Side-chain substitutions in a minibinder against the head-to-tail adaptor

The target was the head-to-tail adaptor, possibly a single domain of it: MAELTPADVEQYTRKRLDKTDAETARLLAVGLSAVRQFCGWHVSPVKESHEVELDGPGGRLLALPTLKLIALTEVTEDGKALDVSTLYVSKRGLVRKKNGGFWSPHYGAITVTMNHGVEDADAFNAAVLSFIDRLSKAPTGGDPIAVGPFRWAEQKTVSRSAFSATELSILEQYRLESPA

The starting design was a minibinder of 69 residues: SSAYERFRAYFDRVVERVELDDPDFWDFYRDFDEEAKEAEGMPEEKRERAARMFYRELRTILRKYGLRL

Folding the sequences together gives this model.
């Protein structure tokens, strides 16, 4: 599945938003970024050779920031490259050492390179487009984070309240859980 | 409550409530069952340490499948 385009926004809004308008491109970028921040990963399309640094879990099970792993191509632990063939790897992004060994507990100890993402993401894309359409009508000028500065003024986060019930029912299916 | 007791309660709820057709999930789960049985014969300190590890691992797996018990 290809990345969403301003043409997709135009089609969804039945030409209320023009695909050549810079504002349409801005709303797409902002809206997609907000949804991905909420989900905790990019979701779609398939991303190849994605390098990610992770804290070591300190146990036998490593959870990658994905719900759809296509291939795990490289793993480095505490600066040492691991042979991926020595790992059990699931399509949901769970990784366990075949010898039953523990992963490092150190912050930033693990780097992985992976191909991952949801290929058939029509439901996700529809939720993103629905959000962008609603964002384009919002009095905040299309800013998905319209929260007061009093709690985390330097941090901009997208809360559940930014989404409709229909959007949430779809997006929660693609949302990563926080690590324990 | 002890870590072993917490793991046992959580472990039992998985069998009672989870319906998945995913062999990877059940392979990980079966490993916990076998290791939990081996851990029952260990000294208390070692059993508690193993239980904490198993609890975290099982919870991580369930979260990846969108299951909350």

The site combined target strands bearing Ser90, Leu94 and Arg96 with loops bearing Arg60, Leu61, Ala63, Leu67, Arg92, Phe102 and Leu176. It thus offered nonpolar side chains, positive charges and exposed backbone, which the binder faced with its second and third helices. Every structure and outcome described here was predicted by computation, and none was measured.

The first candidate had tryptophan in place of Glu57 and leucine in place of Thr60, in the binder's third helix. Both original residues touched target Leu61, and Glu57 also engaged target Arg60 through a salt bridge and a hydrogen bond to its backbone. The candidate scored below the starting design, which remained the current lead. No reliable binding arrangement emerged. Losing the acid beside Arg60 may have hurt, but the two effects could not be separated.

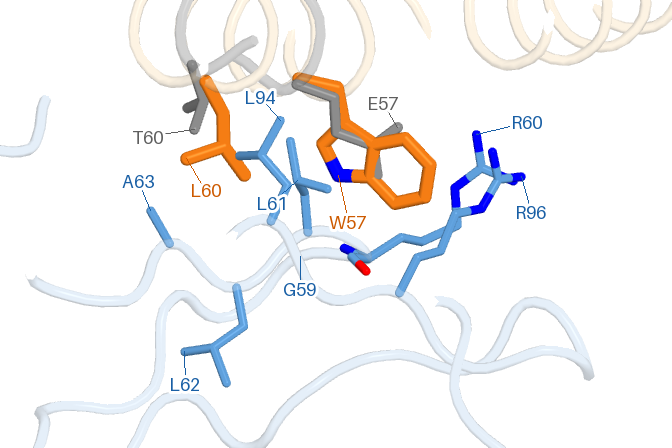
Trp57 and Leu60 overlaid on the earlier pose near target Arg60 and Leu61, with old side chains gray, new ones orange and target residues blue. Only one of the repeated predictions is pictured each time, with dashes for its possible hydrogen bonds; a bond that most other predictions lack is treated as absent in the text.

The second candidate had lysine in place of Glu35 and glutamate in place of Lys64. Glu35, in the second helix, formed salt bridges with target Arg60 and Arg96. Lys64, in the third, lay against target Ala63, Arg92 and Leu94 and hydrogen-bonded to the backbone of Leu64, Thr66 and Arg92. The calculation strongly disfavored the pair and could not place the binder with confidence. Either charge reversal might have been responsible, though glutamate in particular cannot donate hydrogen bonds to backbone carbonyls as lysine does.

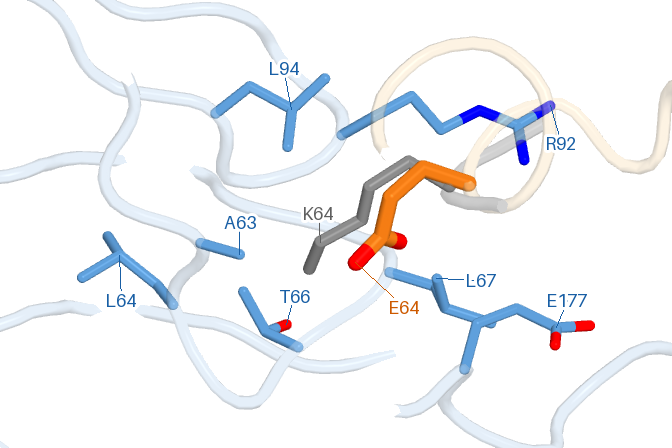
Glutamate in place of Lys64, near target Leu64, Thr66 and Arg92.

Next came leucine in place of Phe28, a second-helix residue resting against target Arg96. This candidate was far inferior by the score, and its position on the target was uncertain. An aromatic ring offers arginine a broad, flat face, which the smaller, branched leucine probably could not supply.

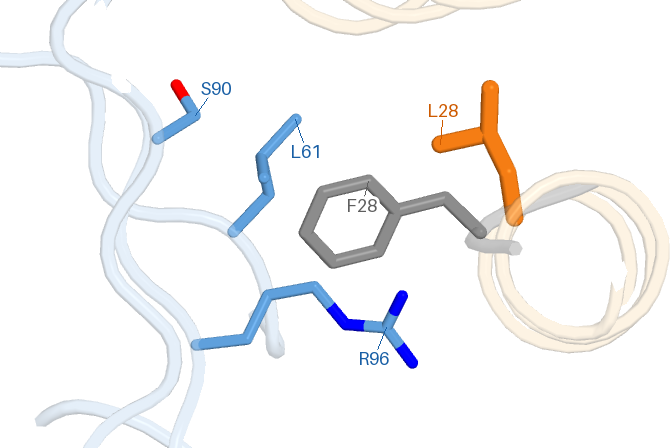
Leucine in place of Phe28, near target Leu61, Ser90 and Arg96.

The fourth candidate put tyrosine in place of Lys64, whose side chain reached past target Ala63 and Leu94 to bond with loop backbone. It scored above the starting design and became the current lead. Tyr64 contacted target Ala63, Leu67, Gly93, Leu94 and Leu176, keeping hydrogen bonds to the backbone of Leu64 and Arg92 but not Thr66. Binder Tyr65 also gained contact with Leu94. The ring likely filled this nonpolar recess more fully while its hydroxyl still satisfied a backbone group.

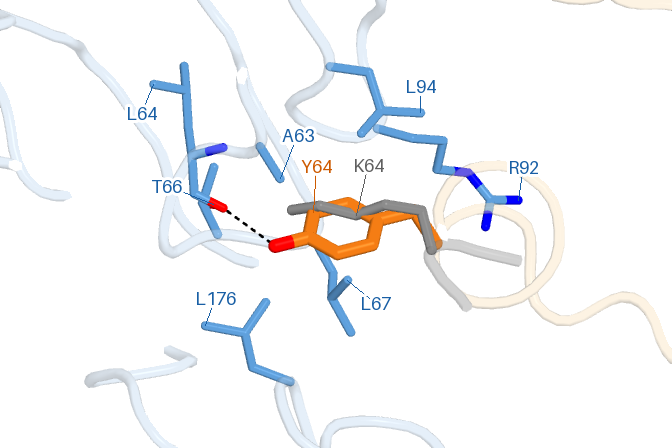
Tyrosine in place of Lys64, among target Ala63, Leu67, Leu94 and Leu176.

Tyrosine was then tried in place of Arg63, a third-helix residue hydrogen-bonded to the backbone of target Leu176. The candidate scored level with the current lead and was not kept. Tyr63 bonded to the backbone of target Arg175 and Leu176 and touched Leu176 and Glu177, while binder Thr60 gained a hydrogen bond to Glu177. These added contacts brought no evident benefit.

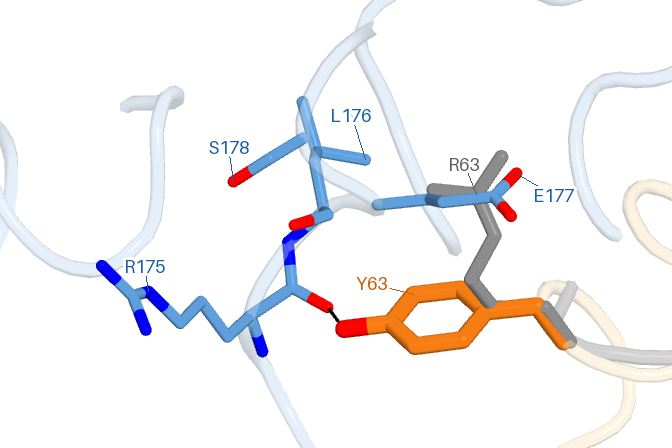
Tyrosine in place of Arg63, beside target Arg175, Leu176 and Glu177.

The sixth candidate had glutamine in place of Tyr64, the ring lodged among target Leu67, Leu94 and Leu176. It was inferior by the score. Gln64 hydrogen-bonded to the backbone of target Thr66 and Arg92 but retained only Leu94 as a packing partner. Elsewhere, binder Glu57 gained a salt bridge to target Arg60, and Glu35 stopped packing against that arginine. Polar bonds apparently could not make up for the ring's nonpolar surface.

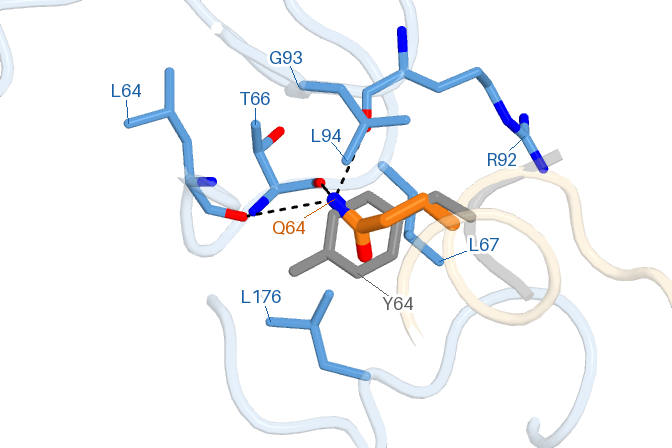
Glutamine in place of Tyr64, near target Thr66, Arg92 and Leu94.

The seventh had glutamine in place of the neighboring Tyr65, which leaned on target Arg92 and Leu94 and bonded to Arg92 through its own backbone. It scored far below the current lead, with no dependable model of the complex. Because glutamine has the same backbone, the missing ring was the likelier cause.

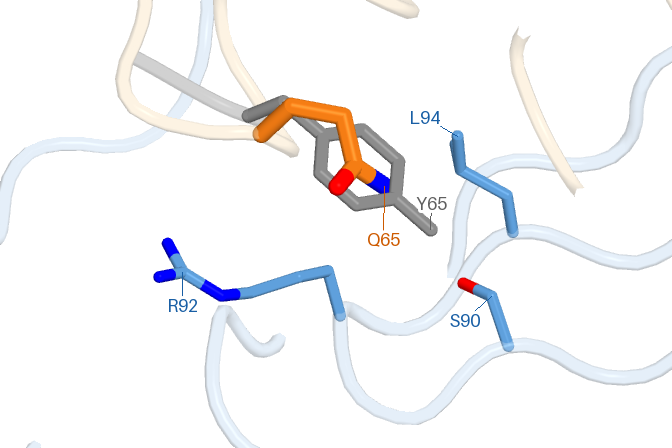
Glutamine in place of Tyr65, near target Ser90, Arg92 and Leu94.

Aspartate in place of Glu57 shortened a side chain that touched target Leu61 and hydrogen-bonded to the backbone of Arg60. The calculation showed no real preference, and glutamate stayed. Asp57 kept the Leu61 contact without the hydrogen bond, suggesting that this bond was dispensable when an acid remained.

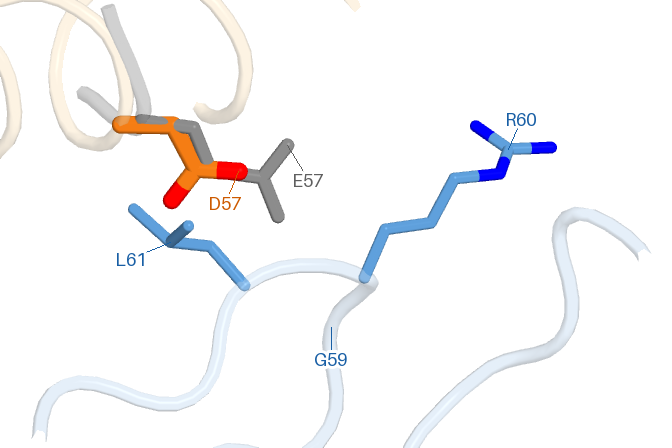
Aspartate in place of Glu57, beside target Gly59, Arg60 and Leu61.

The ninth candidate carried only lysine in place of Glu35, which in the current lead formed a salt bridge with target Arg60. It scored about the same and was set aside. Lys35 merely grazed Arg60, binder Glu57 gained a salt bridge to that arginine, and binder Asp31 lost its bridge to target Arg96. The acid at position 35 therefore seemed unnecessary. This pointed to Glu64 as the second candidate's main liability, although the two candidates were built on different leads.

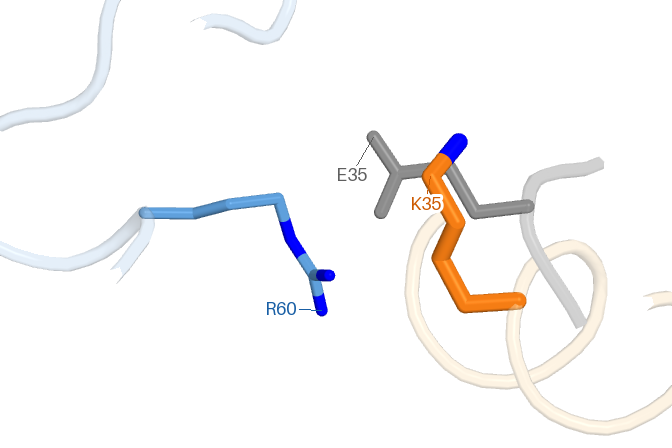
Lysine in place of Glu35, beside target Arg60.

The tenth combined glutamate in place of Asp31 with isoleucine in place of Tyr65. Asp31, in the second helix, was paired with target Arg96, and Tyr65 lay against target Arg92 and Leu94. The candidate was heavily disfavored by the calculation, and no trustworthy placement was found. Removal of the Tyr65 ring could account for this, as with glutamine, but the longer acid may also have contributed.

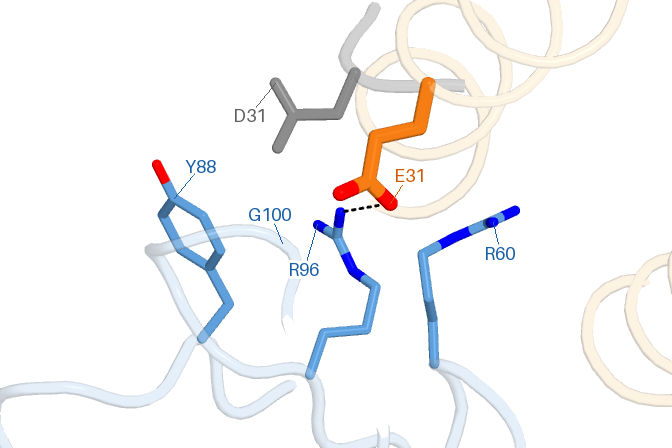
Glutamate in place of Asp31, near target Arg60 and Arg96.

The eleventh had alanine in place of Asp33 and leucine in place of Glu35, both in the second helix. Asp33 had no persistent contact with the target, whereas Glu35 lay against Arg60 in a salt bridge. This candidate was superior by the score, and both substitutions joined Tyr64 in the current lead. Ala33 remained off the interface, Leu35 rested on Arg60, and Tyr64 lost its contact with target Gly93. Leucine may have suited the arginine's hydrocarbon stem, and alanine may have steadied the helix, but neither was tested alone.

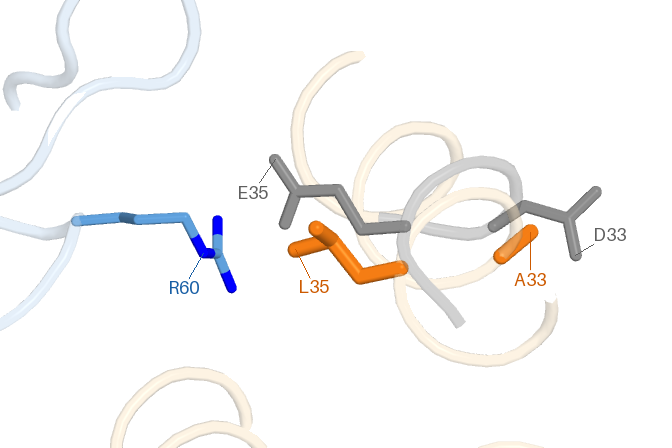
Leucine in place of Glu35 and alanine in place of Asp33, with target Arg60.

Leucine was next put in place of Glu57, which now touched target Leu61 and held Arg60 by both a salt bridge and a hydrogen bond to its backbone. The candidate scored far below the current lead, and its binding arrangement was unresolved. Taken with the aspartate and tryptophan candidates, this suggested that the Arg60 loop needed a polar, probably acidic, partner here.

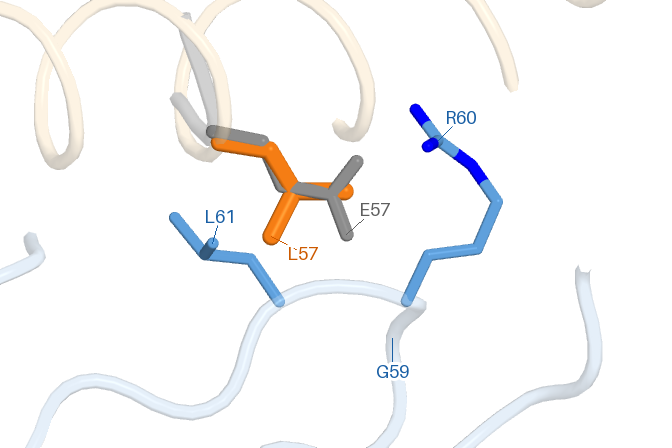
Leucine in place of Glu57, overlaid on the earlier pose beside target Gly59, Arg60 and Leu61.

The thirteenth candidate had leucine in place of Phe11, a first-helix residue with no lasting target contact. It was far superior by the score and became the current lead. Leu11 also stayed clear of the target, but binder Phe54 now reached target Phe102, and Glu57 met target Gly59. Repacking within the binder may have adjusted how the third helix was presented, though the contacts alone did not explain so large a gain.

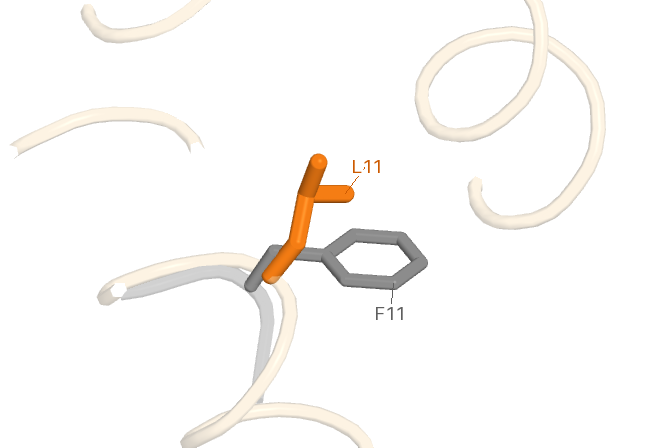
Leucine in place of Phe11, with no target residue near enough to draw.

Glutamate in place of Asp24 lengthened a second-helix residue that only brushed target Ser90. The score was essentially unchanged, so aspartate was retained. Glu24 lay against Ser90 and hydrogen-bonded to it and to the backbone of target Lys91, while binder Phe28 reached Ser90 and Tyr64 regained target Gly93. The new hydrogen bonds may simply have replaced comparable ones with water.

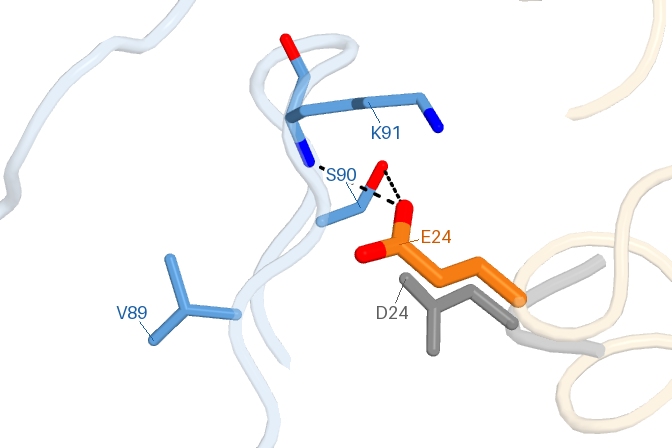
Glutamate in place of Asp24, beside target Val89, Ser90 and Lys91.

The fifteenth candidate had tryptophan in place of Arg63, which by then made no consistent contact with the target. It scored on a par with the current lead and was not adopted. Trp63 touched target Leu176 and Glu177 and bonded to the backbone of Arg175. Binder Thr60 also bonded to Glu177, and Tyr64 touched target Gly93. As with tyrosine, extra contact near the end of the target chain added little, perhaps because that stretch is exposed or mobile.

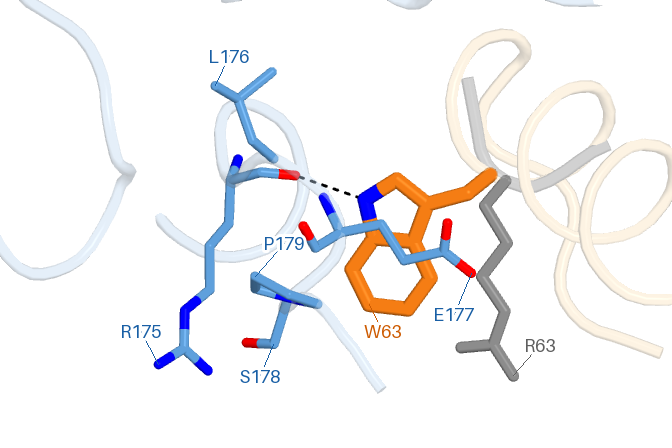
Tryptophan in place of Arg63, beside target Arg175, Leu176 and Glu177.

The best design overall was the thirteenth candidate, which carried Leu11, Ala33, Leu35 and Tyr64, scored far above the start and had a confidently predicted interface: SSAYERFRAYLDRVVERVELDDPDFWDFYRDFAELAKEAEGMPEEKRERAARMFYRELRTILRYYGLRL

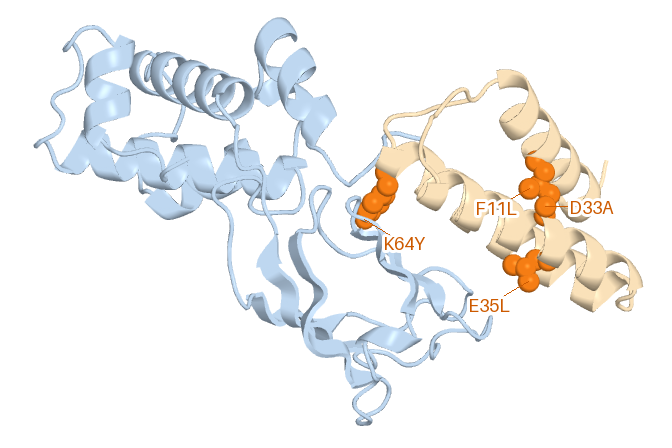
The final complex, with the target pale blue, the binder pale orange and side chains that differ from the start as orange spheres.

For this target, the predictions favored aromatic side chains at binder positions 28, 64 and 65. In the final model, Phe28 covered target Leu61, Leu94 and Arg96, Tyr64 sat among Ala63, Leu67, Leu94 and Leu176 while bonding to loop backbone, and Tyr65 lay on Arg92 and Leu94. Binder Met53, Phe54, Thr60 and Ile61 extended the packing across target Gly59, Leu61, Leu94 and Phe102, although none was varied alone. Near target Arg60, which paired with binder Asp31, the predictions favored an acid at position 57 but did not require one at 35, where leucine did well together with alanine at 33. Away from the interface, they strongly preferred leucine to phenylalanine at 11.

The changes to avoid, by these predictions, were removing the rings at 28, 64 or 65 and making position 57 hydrophobic. Additional contacts from positions 24 and 63 were tolerated but offered no gain in predicted binding.